Client: The target is the 2Fe-2S ferredoxin-type domain of 6-hydroxypseudooxynicotine dehydrogenase complex subunit beta, from Paenarthrobacter nicotinovorans.

Target sequence: FRLTVEVNGVTHATDVEPRRLLADFLRDDLHLRGTRVGCEHGVCGSCTVLLDGQPVRSCTVLAVQANNSRIETVESL

Starting minibinder: PPKYSAAVISQARNEAREIVKKVAPDADDRFLDVLVNMVVLALQRKEIEKAKKRFEELMEILEFSEDEKKAYRLAFDKILEILKENQ

Here is the predicted structure of the unmutated complex.
Amino acid sequence: FRLTVEVNGVTHATDVEPRRLLADFLRDDLHLRGTRVGCEHGVCGSCTVLLDGQPVRSCTVLAVQANNSRIETVESL
Amino acid sequence: PPKYSAAVISQARNEAREIVKKVAPDADDRFLDVLVNMVVLALQRKEIEKAKKRFEELMEILEFSEDEKKAYRLAFDKILEILKENQ
Repeated sequence: FRLTVEVNGVTHATDVEPRRLLADFLRDDLHLRGTRVGCEHGVCGSCTVLLDGQPVRSCTVLAVQANNSRIETVESL
Repeated sequence: PPKYSAAVISQARNEAREIVKKVAPDADDRFLDVLVNMVVLALQRKEIEKAKKRFEELMEILEFSEDEKKAYRLAFDKILEILKENQ
């Protein structure tokens, strides 16, 4: 699936597996691990992102659901 | 703040699982959690018809069989019914 998404003001266009979780895409494909270190240590709030201005838990959203959308991670605030 | 108790969320997920399990016994529980979240957000935002449209688009992207799509449509409707009754 060809995903186009704006993350923290930067547009990304890449192929993703259709069932890839948004959280895994942000951490592993975009390397936002440094801005999300707290989430990996059990801080639940750090997996929450803004999807088109709406808070969602990125572990319950597929990456393809963010196609043509805008994401802001909490760490970029 | 949360609109739904953990018990209601679990009921919706479990009833959806029973529907899908009849057609896809190895279905991924993570996708059921995605469906529950889609319905929760749709009800919170008063955007049920938009959520149904996005759900149908997702069924095509994920390349489910026609039998799987029918099962997931029934599951989506059941989740909506349960959460709506507990609003």

Consultant: All structures and binding changes discussed here are computed predictions, not measurements.

Client: Does R30V+R45L in the binder favour or disfavour binding?

Consultant: It is predicted to do neither, so the starting design remains the baseline. V30 sits more snugly against target L21 than arginine did, while L45 mostly gives up target Q54, which binder L41 picks up. Binder F31 loses target L62. The gains and losses may cancel.

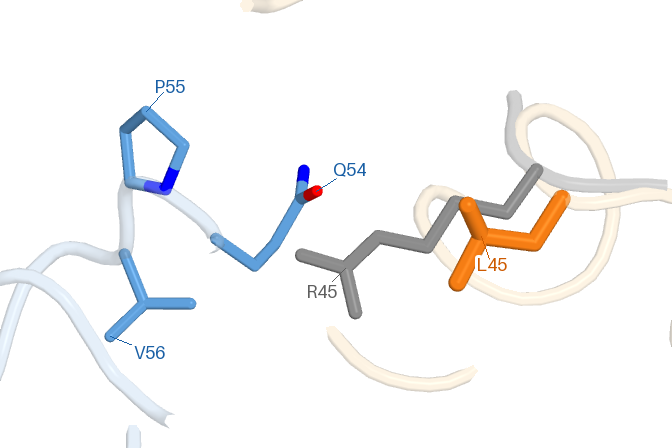
R45L beside target Q54, P55 and V56, with the old side chain gray, the new one orange and target residues blue. Throughout, dashed lines are the polar contacts of just the one model drawn; the text counts only contacts that most of the models share.

Client: How would you classify the effect of V34L+N37L on affinity?

Consultant: Neutral, as modelled, and the baseline stays. Binder V34 lay against target T60 and L62, and N37 against T60. The binder now adopts another pose, with L34 on target T48 and L50, and L37 on target L50, E72, T73 and L77.

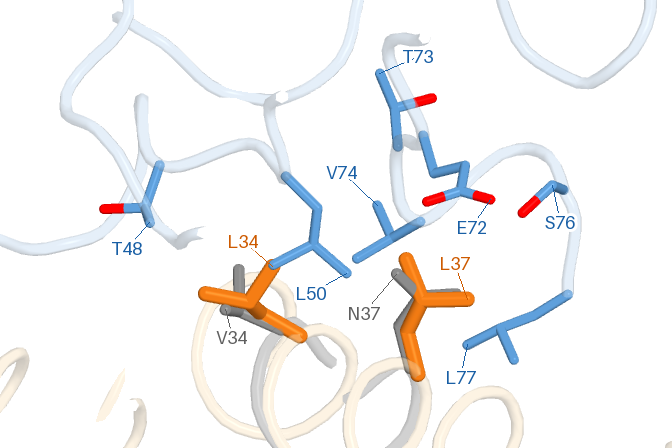
V34L+N37L, with the old binder laid onto the new pose, near target T48, L50, E72, T73 and L77.

Client: Is N37Q+L62D predicted to improve on the baseline?

Consultant: No, it is a large step backward, with no reliable placement on the target. Binder N37 had met target T60, and binder L62 had covered target P18, R19 and L62. A carboxylate may be costly on that largely nonpolar patch, but either substitution could be responsible.

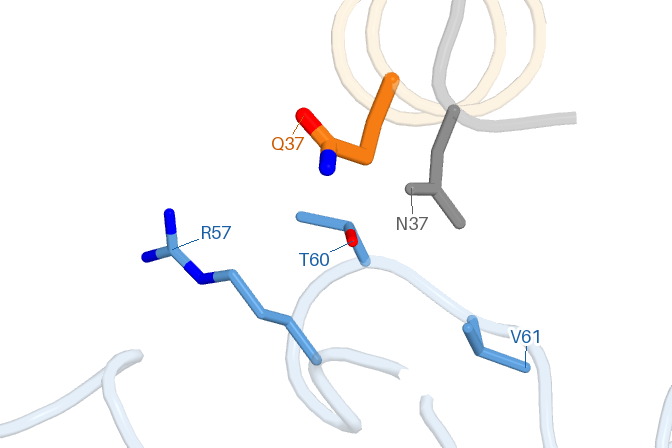
N37Q near target R57, T60 and V61.

Client: What does R54E+F64Y do to the strength of the complex?

Consultant: It strengthens the predicted complex and becomes the baseline. In the binder's loop, Y64 rests against target R19 as phenylalanine did, and neighbouring E63 gains a backbone hydrogen bond to that arginine. Binder position 54 has no stable contact before or after. A better-seated loop is plausible, though neither substitution is isolated.

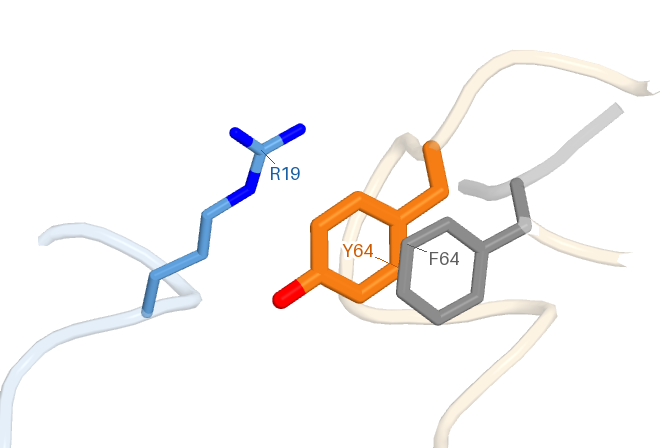
F64Y beside target R19.

Client: Does M38T+E63G favour binding?

Consultant: It strongly disfavours predicted binding and is dropped. No dependable pose emerges. Binder M38 only grazed target Q65, while E63 made the backbone bond to target R19. Threonine might unsettle helix 2, as branching near the backbone often does, but this pair cannot establish that.

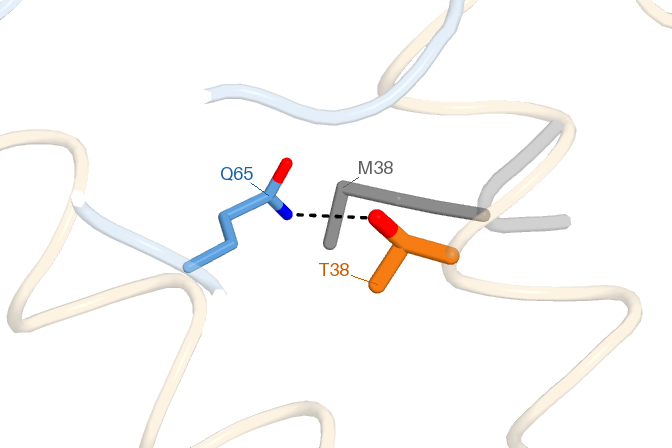
M38T beside target Q65.

Client: Is F31M+L62G+E63G enhancing, neutral or detrimental for affinity?

Consultant: Slightly enhancing in the prediction, and it becomes the baseline. M31 keeps phenylalanine's contact with target L62. G62 gives up leucine's packing, but both glycines retain backbone bonds to target R19, which need no side chain. Binder E68 gains a salt bridge to that arginine, and binder R30 and L58 gain packing on target L21 and L62, respectively. E63G is tolerated here, which casts more suspicion on M38T.

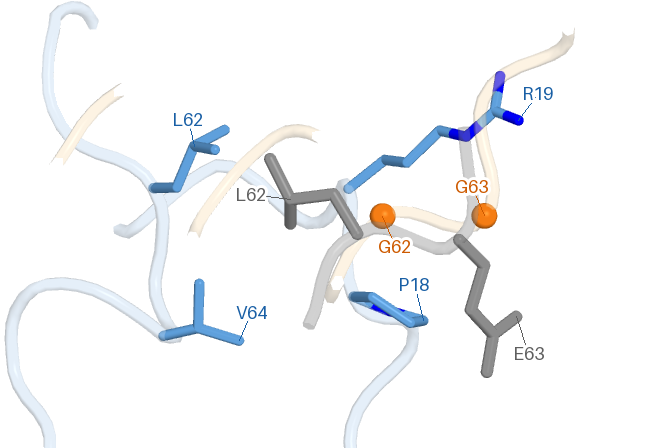
L62G+E63G near target P18, R19, L62 and V64.

Client: Is S10A+A42G expected to be an improvement?

Consultant: No, a step backward, so the baseline holds. Neither position, in helices 1 and 2, consistently touches the target before or after. A hydrogen bond that binder E54 makes to target Q65 in the current baseline disappears, but the contacts offer no direct explanation.

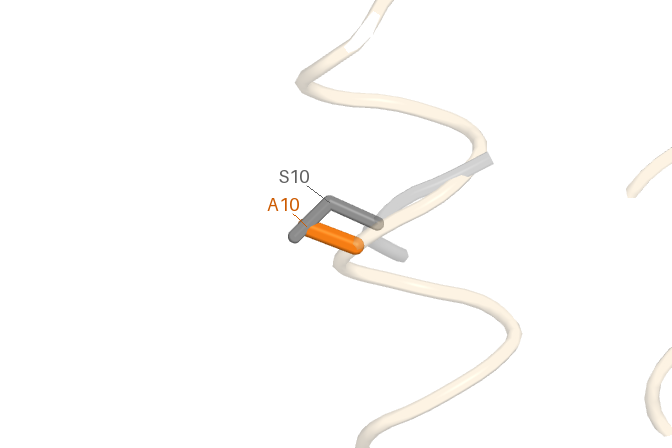
S10A, with no target residue close enough to draw.

Client: How does L32I+K46G affect the strength of the complex?

Consultant: It weakens the modelled complex and is not kept. Position 32 in helix 2 and loop position 46 make no lasting target contact in either form. Binder E54 again loses target Q65, though the cause of the decline is unclear.

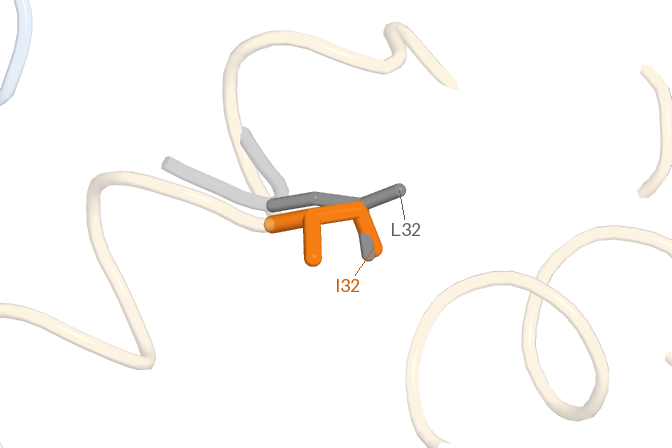
L32I, with no target residue near enough to show.

Client: Does E18K+D33P+Q44E favour or disfavour binding?

Consultant: Neither, by prediction, and the baseline stays. Binder D33 brushed target C59 and T60, and proline brushes only T60. Binder positions 18 and 44 remain out of steady contact. The bond from binder E54 to target Q65 goes here too, so its loss alone is a poor explanation for the previous setbacks.

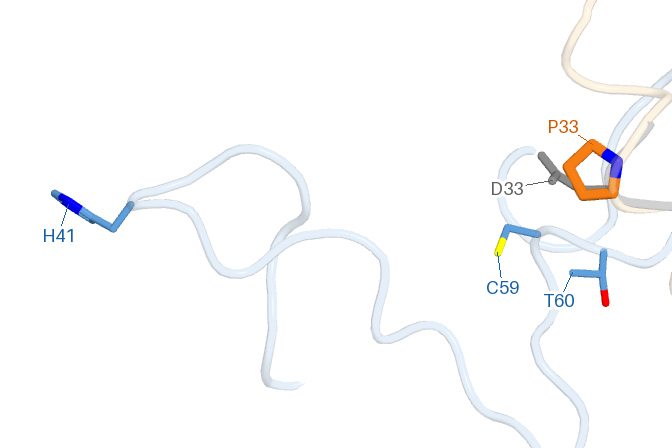
D33P near target H41, C59 and T60.

Client: How would you classify R30N+M31L+N37Q?

Consultant: Strongly detrimental to predicted affinity, so it is dropped. N30 keeps target L21 but loses the salt bridge that the baseline's R30 makes with target D24. L31 hardly reaches target L62, while Q37 still meets target T60. New contacts, including a salt bridge from binder D28 to target R19, do not compensate. The lost charge pair and looser packing are plausible causes, though N37Q may contribute.

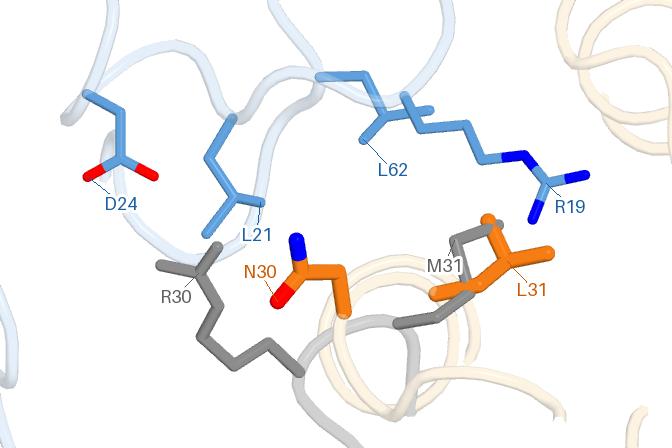
R30N+M31L near target R19, L21, D24 and L62.

Client: Is S10A+I82V predicted to beat the baseline?

Consultant: No, it is roughly equal and is not carried forward. Neither position engages the target before or after, although binder R45 gains a hydrogen bond to target Q54. S10A is tolerable in this company.

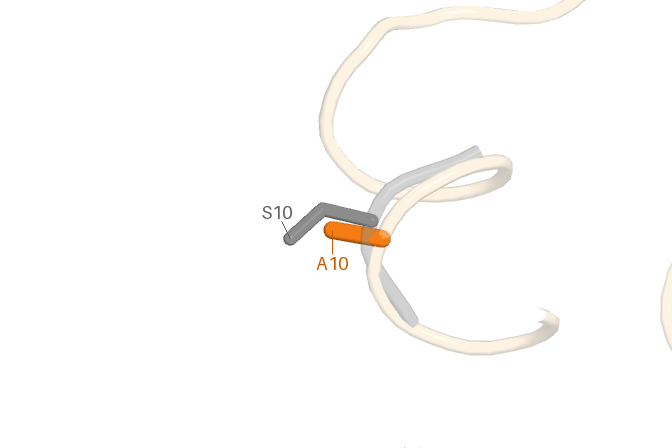
S10A, with no target residue within drawing range.

Client: What does A42G+K53A+K84E do to the complex's strength?

Consultant: Nothing notable is predicted, and the baseline stands. All three positions lack steady target contacts, and binder E54 loses its bond to target Q65. S10A and A42G have now each appeared in a neutral variant, so their joint setback cannot be pinned on either.

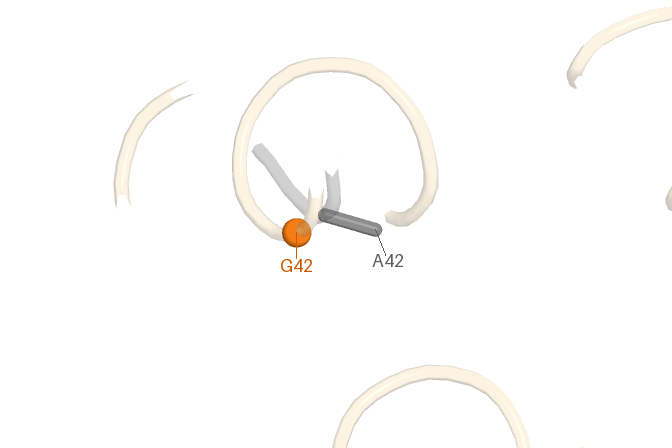
A42G, with no target residue close enough to appear.

Client: Does R13Y+V40S favour binding?

Consultant: It disfavours computed binding and is set aside. Y13 reaches from helix 1 to target H41, where arginine had no steady contact. Binder R45 gains a bond to target Q54, while binder E54 loses target Q65. Position 40 stays off the target. Serine there might support helix 2 less well, but the contacts leave the result unexplained.

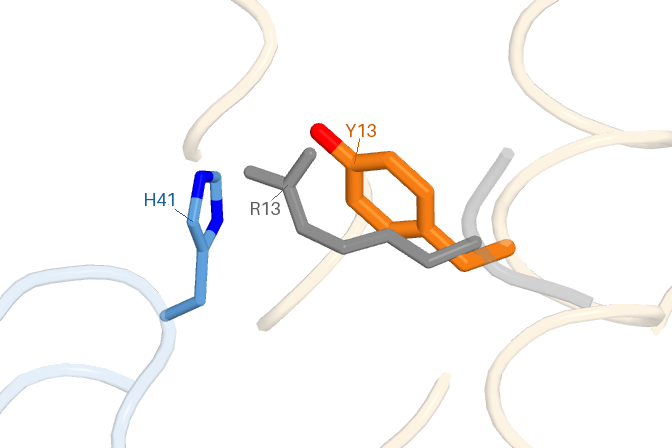
R13Y beside target H41.

Client: Is G62L+G63E enhancing, neutral or detrimental?

Consultant: Slightly enhancing for predicted affinity, making it the baseline. The restored leucine covers target P18, R19 and L62 and keeps the backbone bond to R19. E63 only skims target P18 and R19, and the polar links from binder E54 and E68 are lost. Burying nonpolar surface may outweigh those losses. This design differs from the R54E+F64Y baseline only by F31M, so the two slight gains together point to methionine.

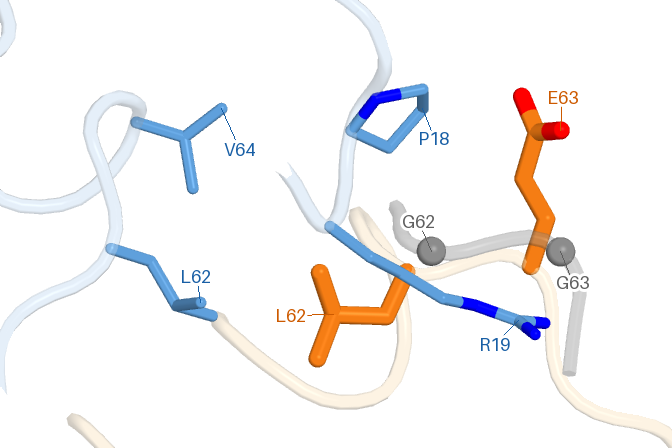
G62L+G63E near target P18, R19, L62 and V64.

Client: Is M38E+R45Q expected to improve on that?

Consultant: No, it is a large step backward and is discarded. E38 turns methionine's faint contact with target Q65 into a hydrogen bond, and Q45 grazes target Q54 as arginine did. Binder R13 and D33 gain bonds to target H41, but binder M31 loses target L62. Both variants replacing M38 fare badly, suggesting that it supports the interface indirectly, although neither changes it alone.

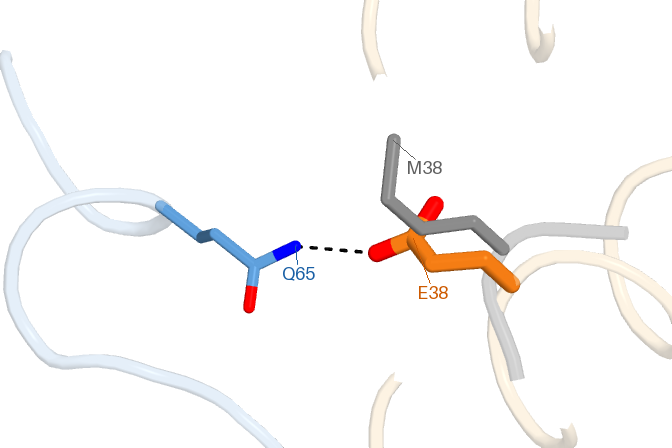
M38E beside target Q65.

Client: What does R30L+M31F do to the strength of the complex?

Consultant: It greatly weakens it in the prediction, so the baseline stays. L30 and F31 still lie against target L21 and L62, respectively, but the salt bridge to target D24 is gone. Binder D28 pairs with target R19, again without rescue. Losing both the bridge and the flexible methionine may explain this. R30V was tolerated earlier, but the starting design had no such bridge to lose.

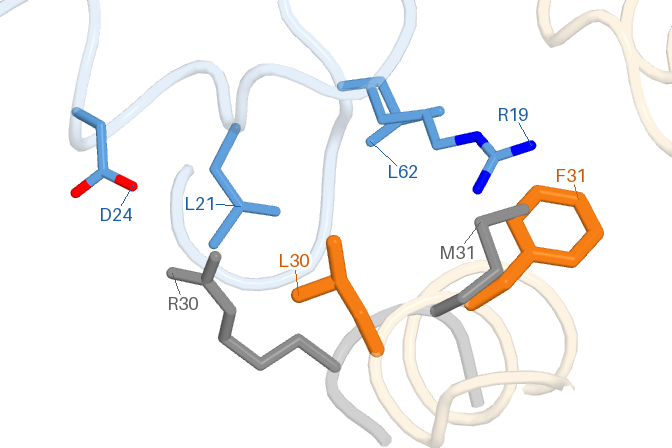
R30L+M31F near target R19, L21, D24 and L62.

Client: Does L62I+Y64W favour or disfavour binding?

Consultant: It is predicted to disfavour binding and is not kept. I62 still touches target R19 but loses the backbone bond, along with leucine's packing on target P18 and L62. W64 makes only glancing contact with target R19, where tyrosine sat closely. The altered branching and larger ring may fit this patch less well.

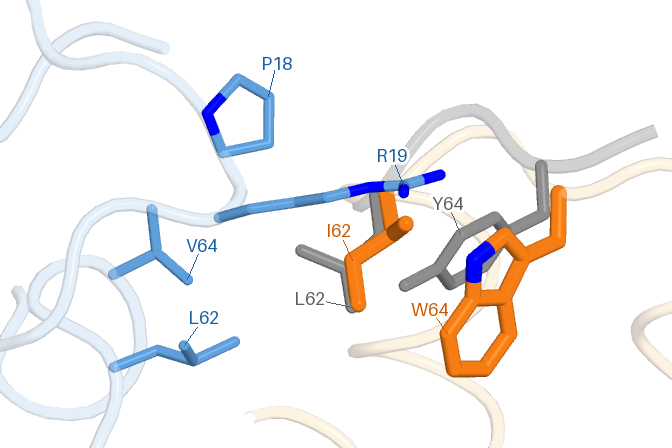
L62I+Y64W near target P18, R19, L62 and V64.

Client: How would you classify L62G+E63K?

Consultant: Neutral for computed affinity, leaving the baseline in place. G62 sheds leucine's packing but keeps the backbone bond to target R19, and K63 adds another. Binder E68 regains its salt bridge to target R19, and binder E54 its bond to target Q65. These polar contacts appear to offset the lost packing.

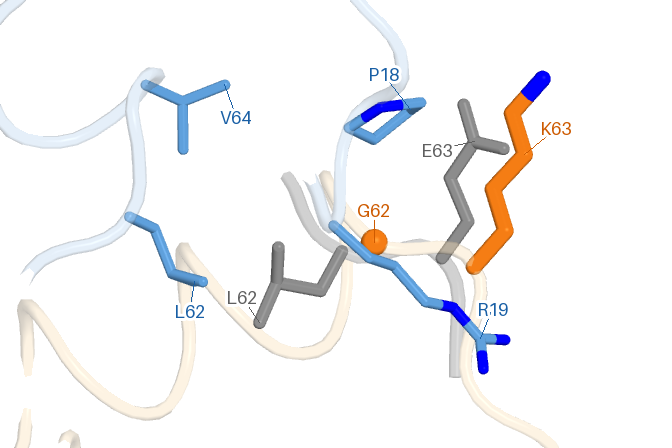
L62G+E63K near target P18, R19, L62 and V64.

Client: Which design is best overall?

Consultant: The one carrying F31M+R54E+F64Y relative to the start. It is predicted to bind far better than the starting design, with moderate confidence in its interface.

Final sequence: PPKYSAAVISQARNEAREIVKKVAPDADDRMLDVLVNMVVLALQRKEIEKAKKEFEELMEILEYSEDEKKAYRLAFDKILEILKENQ

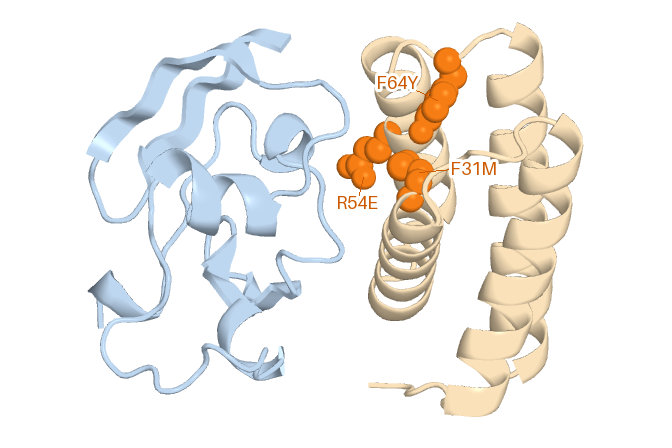
The whole final complex, with the target pale blue, the binder pale orange and side chains that differ from the start as orange spheres.

Client: What does this target want from a binder?

Consultant: The predictions favour nonpolar side chains around target L62, supplied by binder M31, V34, L58 and L62. Binder I61 extends that surface to target F1 and V64, and binder N37 rests on target T60. Arginine suits binder position 30, where its long chain can lie on target L21 while its charge pairs with target D24.

At target R19, they favour a backbone hydrogen bond from binder position 62 and an aromatic ring, here tyrosine, at 64. Leucine at 62 has at most a slight edge over glycine, and 63 accepts glutamate, glycine or lysine in the combinations seen.

They argue against aspartate at binder position 62, L62I+Y64W, N37Q, replacing M38 or giving up the R30 and M31 pair, though all that evidence comes from combined substitutions. Positions away from the interface are not automatically safe to change, and extra contacts at its edge do not by themselves improve predicted binding.